The target is a DUF7793 domain-containing protein from Flavobacterium.

Target sequence: MIMIENDNYKLWIDNGLLFSVFKKPTNMTLEDAKSAIELRHSISNNQRQYWCMDLRNLKDTSDEAKKYIDENGEEFLHACAMIVNSHLMKFMVKGFNRMKNRKIPIEIFSSETDAVNWLNKMKERKD

Starting minibinder: MKEVRVRVYPPSGDEPAVIIIPFLEDPDELSPRALRRYYRLLRRLMRRARRIERAFERAARAQ

Here is the predicted structure of the unmutated complex.
Amino acid sequence: MIMIENDNYKLWIDNGLLFSVFKKPTNMTLEDAKSAIELRHSISNNQRQYWCMDLRNLKDTSDEAKKYIDENGEEFLHACAMIVNSHLMKFMVKGFNRMKNRKIPIEIFSSETDAVNWLNKMKERKD
Amino acid sequence: MKEVRVRVYPPSGDEPAVIIIPFLEDPDELSPRALRRYYRLLRRLMRRARRIERAFERAARAQ
Repeated sequence: MIMIENDNYKLWIDNGLLFSVFKKPTNMTLEDAKSAIELRHSISNNQRQYWCMDLRNLKDTSDEAKKYIDENGEEFLHACAMIVNSHLMKFMVKGFNRMKNRKIPIEIFSSETDAVNWLNKMKERKD
Repeated sequence: MKEVRVRVYPPSGDEPAVIIIPFLEDPDELSPRALRRYYRLLRRLMRRARRIERAFERAARAQ
């Protein structure tokens, strides 16, 4: 198993799914967004991923970071499951409609188990 | 830009092999050129990490 990390973020591939987590409470800057996307691209090895994205330690994202993620965040993905806490769930619902024209399926979950189950179901449908 | 680490875990559960990407102390390390060089280095080290992973897997099958 390979894991790639910096001081606030880590990613790994396990059983054909890409996982990521913020290692500590994080206010994401533009530089954080650039780094996170590059780490993900590097571990992806030019292959599209089923991404289990744990956002429960993400506290805030700057406007510049949001724009960068919107413009650069969908490369090398089949699908994305986002894991959020109850506070982020309310925020994400307001912002989720802006993702309506996405090239990939994106869904929001409150547990890792549900996120993983959905990703495995998406993976079976593609196969 | 912070230090980046790549950890390669053997199937045995022993200590991982760790690859550390060197700090760039050059004042220009945030420049677009320095950033592209850094990301090129990162991709090269990821290829090395995958070779190590395959070697661990081969060793585990031989046991």

Every structure and outcome here was computed; none was measured.

## Trial 1: R7→V + Y9→I

Both swaps lay in the binder's first strand. R7 paired backbones with target M3 and formed a salt bridge with target E5, while Y9 paired with and rested against target M1. The variant was predicted to bind far more weakly than the starting design, which remained the reference. It could not be placed reliably. Losing the charge pair, the ring or both may have been responsible.

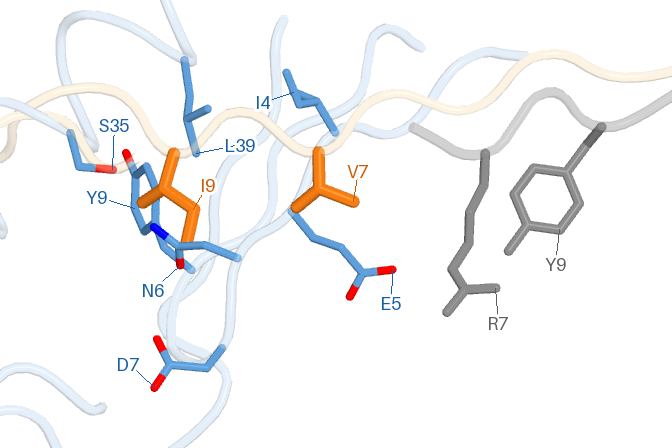
R7→V + Y9→I overlaid on the reference pose, with old side chains gray, new ones orange and target I4, E5, N6, D7, Y9, S35 and L39 blue. These views use one predicted model apiece and draw its polar contacts as dashes; only those that persist from model to model count as bonds in the text.

## Trial 2: Y9→P + E29→P

Prolines replaced binder Y9, the partner of target M1, and binder E29, a loop residue without lasting target contact. The predicted effect was strongly negative, and no dependable pose emerged. Proline lacks an amide hydrogen and fits strands poorly, so I suspected position 9, although neither swap was isolated here.

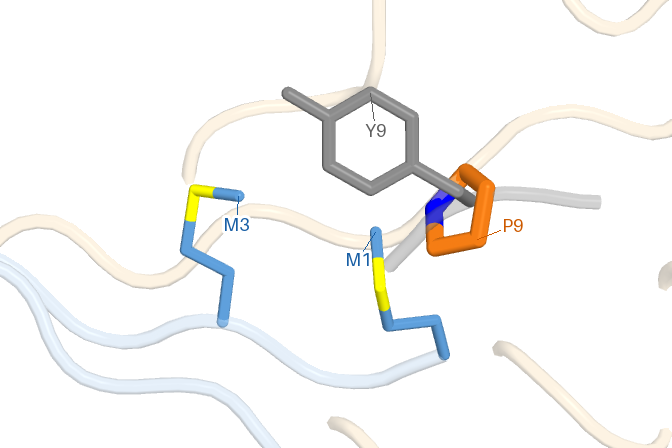
Y9→P beside target M1 and M3.

## Trial 3: V4→S + R43→Y

The binder's strand residue V4 sat against target I4 and L39, and its helical R43 made a salt bridge with target E38. Swapping both underperformed badly in silico, leaving the placement uncertain. Serine offers little hydrophobic surface and tyrosine no positive charge; either loss could have mattered.

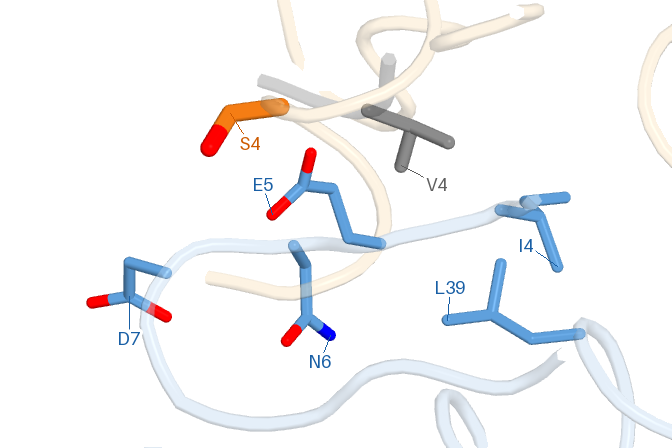
V4→S on the reference pose, with target I4, E5, N6, D7 and L39.

## Trial 4: Y9→R

This swap changed only the binder tyrosine lying against target M1. The variant was predicted to bind more weakly than the reference and had no trustworthy pose. Since arginine can make the same backbone hydrogen bonds, the result suggested that the ring's packing against methionine mattered.

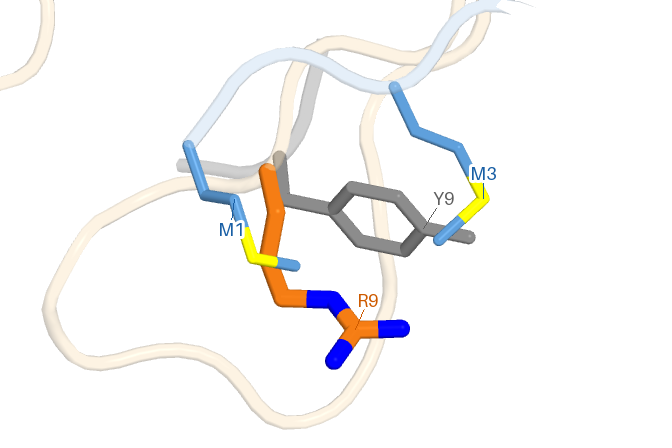
Y9→R near target M1 and M3.

## Trial 5: Y9→I + A49→Y

The binder lost its ring beside target M1 and acquired one at helical A49, which had only grazed target I2. The predicted effect was negative. Without a reliable complex, I could not distinguish poorer strand packing from crowding by the new tyrosine.

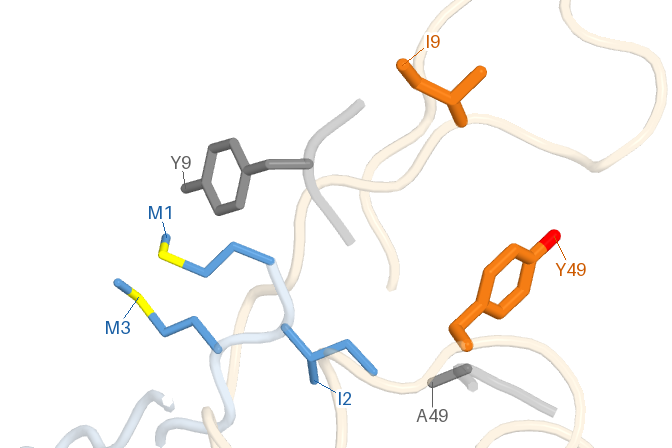
Y9→I + A49→Y on the reference pose, with target M1, I2 and M3.

## Trial 6: V6→M + A49→W

Two binder side chains grew: V6, which touched target I4 from the strand, and A49, at the fringe of target I2. This pair underperformed the reference by a wide margin in silico. Its binding mode was unresolved, but either larger residue might have overfilled the space between strand, helix and target.

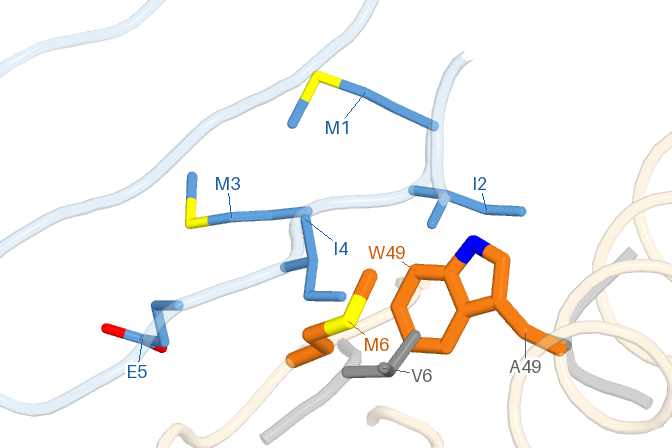
V6→M + A49→W on the reference pose, with target M1 through E5.

## Trial 7: V8→F

Binder V8 nestled against target I2 from the first strand. With phenylalanine there, the design was predicted to bind much more weakly and could not be positioned with confidence. A site suited to a compact, branched residue probably had no room for the ring.

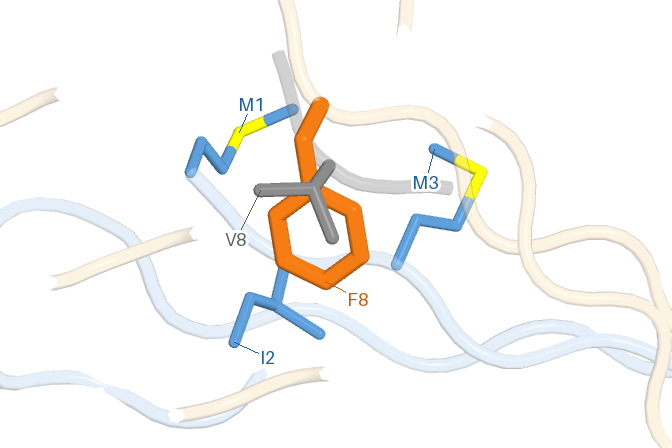
V8→F on the reference pose, with target M1, I2 and M3.

## Trial 8: Y9→K + M46→S

Binder Y9 contacted target M1, while binder M46 reached from the helix to target S42 and I43. Replacing both had a negative predicted effect and gave no convincing pose. Each swap plausibly gave up nonpolar packing, though their shares could not be separated.

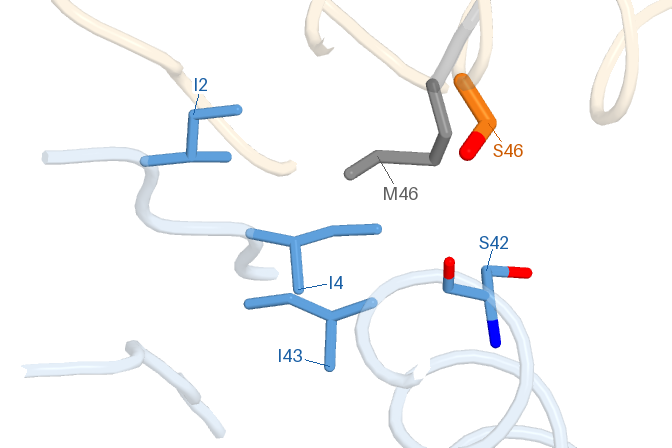
M46→S on the reference pose, with target I2, I4, S42 and I43.

## Trial 9: E3→R

This swap reversed the charge of a binder loop residue that brushed target E5, N6 and D7. The predicted effect was about neutral, and the reference stayed unchanged. R3 found no stable partner, yet the pose shifted. Binder A17 and I19 paired with the backbone of target M1, and binder V18 packed against that residue. Meanwhile, binder K2 lost its packing with target D7, and binder V4 left target I4 and L39. These gains and losses may have cancelled.

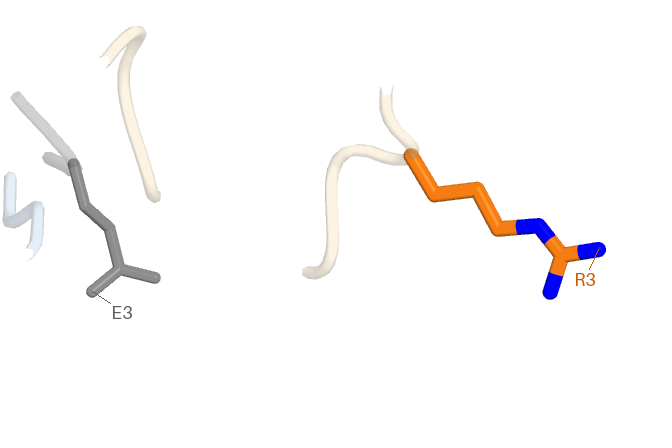
E3→R, with the old binder superimposed on the new pose.

## Trial 10: M46→Y + E53→L

On the binder helix, M46 met target S42 and I43, while E53 hydrogen-bonded to the backbone of target M1 and leaned on target I2. The double swap underperformed in silico, with no well-defined complex. Tyrosine may have been too bulky, or the hydrogen bond that leucine's side chain cannot make may have been missed.

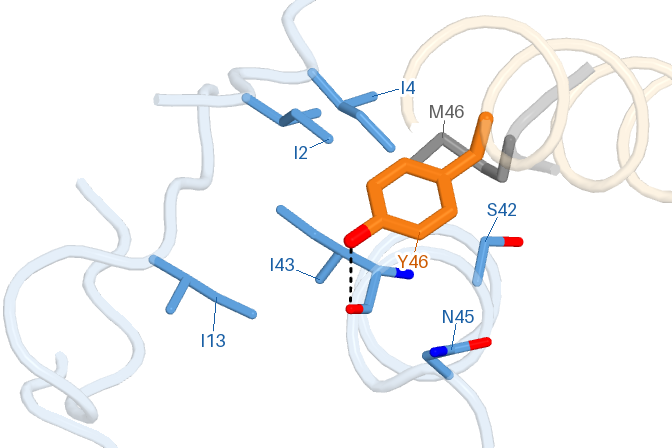
M46→Y among target I2, I4, I13, S42, I43 and N45.

## Trial 11: V6→I

Binder V6, against target I4, was lengthened by one carbon. The variant was predicted to bind more tightly and became the reference. I6 kept that contact, and binder M46 now also reached target I4. Binder K2 gained a salt bridge with target D32, and binder P27 met target E31. Isoleucine probably filled the hydrophobic site better while preserving the branching that favors strands.

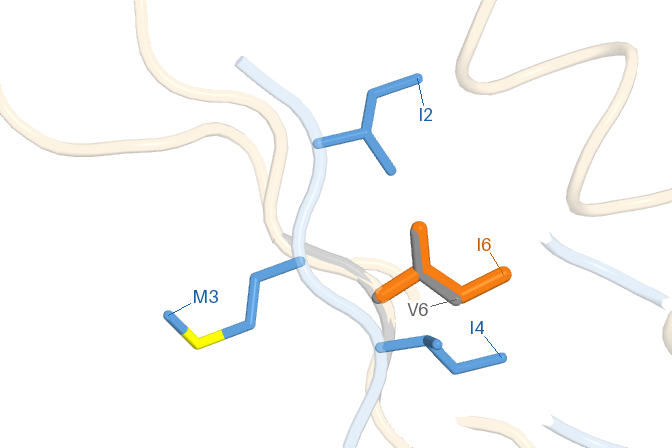
V6→I beside target I2, M3 and I4.

## Trial 12: Y9→P

In the reference carrying I6, proline alone replaced the tyrosine paired with target M1. The predicted effect was sharply negative, with no credible placement. Proline likely disrupted backbone pairing as well as removing the ring, which could also have accounted for trial 2.

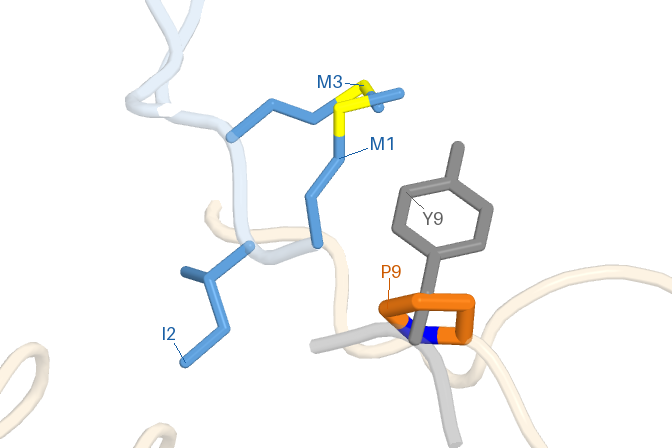
Y9→P with target M1, I2 and M3.

## Trial 13: Y9→R + E53→I

Binder Y9 and E53 both hydrogen-bonded to the backbone of target M1, and they packed against target M1 and I2, respectively. The variant was predicted to bind far more weakly. Its pose was unreliable, but the swaps may have loosened the hold on the target's N-terminus from both strand and helix.

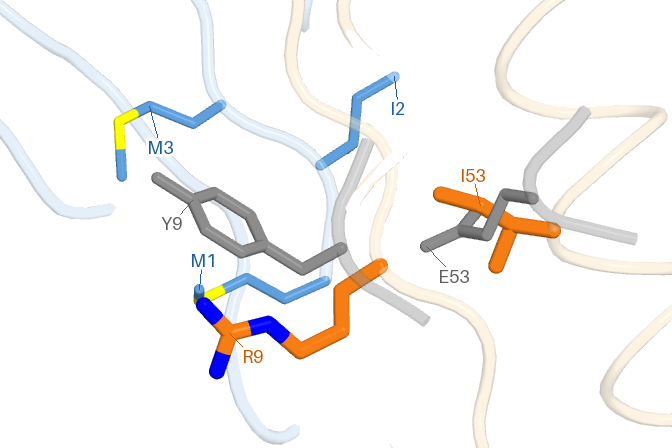
Y9→R + E53→I around target M1, I2 and M3.

## Trial 14: R50→S

From the binder helix, R50 lay against target I2 and N45 and hydrogen-bonded to the backbone of target S42 and I43. Serine underperformed it in silico. S50 merely skimmed target I2, and was presumably too short to reach the carbonyls at the end of the target helix.

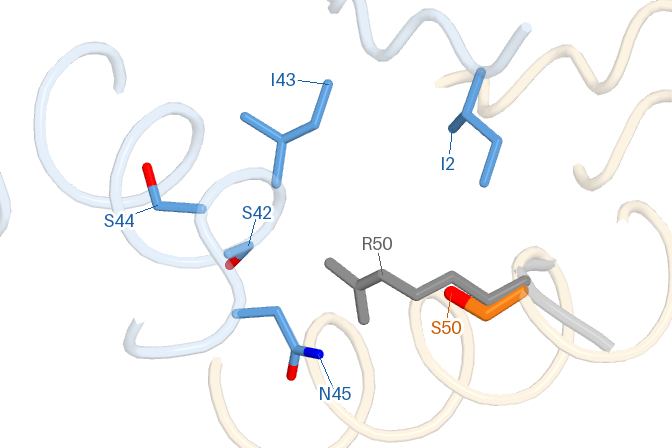
R50→S with target I2, S42, I43, S44 and N45.

## Trial 15: Y39→R

The binder's helical Y39 rested on target E38. With arginine in its place, the design greatly outperformed the reference in silico and replaced it. R39 kept the packing and added a salt bridge to that glutamate, the likeliest source of the gain. Binder M1 also gained a backbone hydrogen bond to target E31 and packing with target S35, and the backbone of binder L30 bonded to target K34. Packing was lost between binder P27 and target E31, and between binder R50 and target I2.

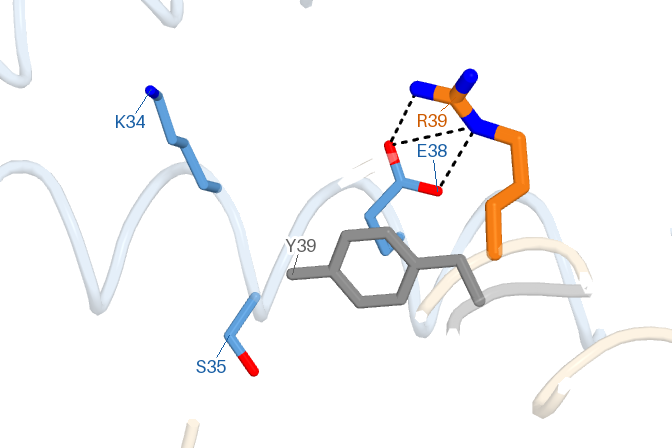
Y39→R beside target K34, S35 and E38.

## Trial 16: E29→P + L45→A

Neither the binder's loop residue E29 nor its helical L45 touched the target consistently. The predicted effect was positive, and both swaps joined I6 and R39 in the reference. P29 just grazed target E31, A45 made no persistent contact, and binder Y38 settled against target S35. These contacts explained little. Proline may have stiffened the loop, or alanine may have let the helix adjust, but neither could be credited alone.

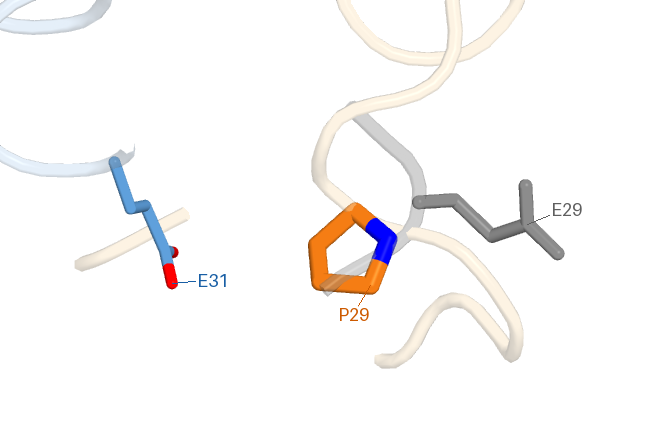
E29→P near target E31.

## Trial 17: Y9→W

Tryptophan replaced the binder tyrosine that paired with and packed against target M1. Predicted binding was essentially unchanged, so the reference kept Y9. W9 preserved both interactions and also touched target M3. An aromatic ring seemed sufficient here, with no evident benefit from enlarging it.

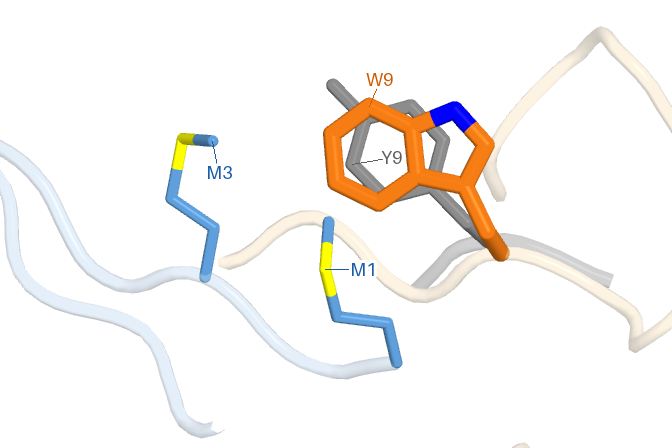
Y9→W with target M1 and M3.

## The resulting design

The best design carried V6→I + E29→P + Y39→R + L45→A. It had a confidently modelled interface and was predicted to bind far more tightly than the start.

Final sequence: MKEVRIRVYPPSGDEPAVIIIPFLEDPDPLSPRALRRYRRLLRRAMRRARRIERAFERAARAQ

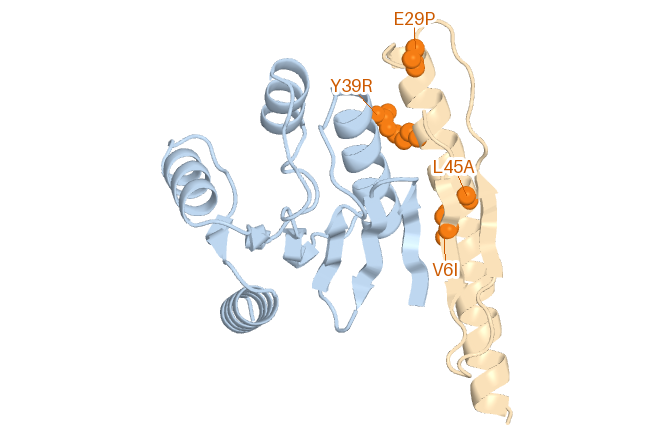
The whole final complex, with the target pale blue, the binder pale orange and side chains that differ from the start as orange spheres.

The predictions favored a binder strand whose positions 5, 7 and 9 paired with the backbone of target E5, M3 and M1. Compact, branched hydrophobic residues, binder V4, I6 and V8, covered target L39, I4 and I2, and an aromatic residue at binder position 9 suited target M1. Positive side chains met the surrounding acids: binder K2 paired with target D7 and D32, binder R7 with target E5, and binder R39, the most favorable single swap, with target E38.

Further along the binder helix, the models favored a flexible nonpolar M46 against target I2, I4, S42 and I43, and the long R50 near target N45. Binder E53 supplied a hydrogen bond to target M1, although positions 4, 7, 46 and 53 were only ever changed alongside others. The clearest things to avoid in the binder, by these predictions, were proline or arginine at position 9, a bulky ring at position 8, and shortening position 50 to serine.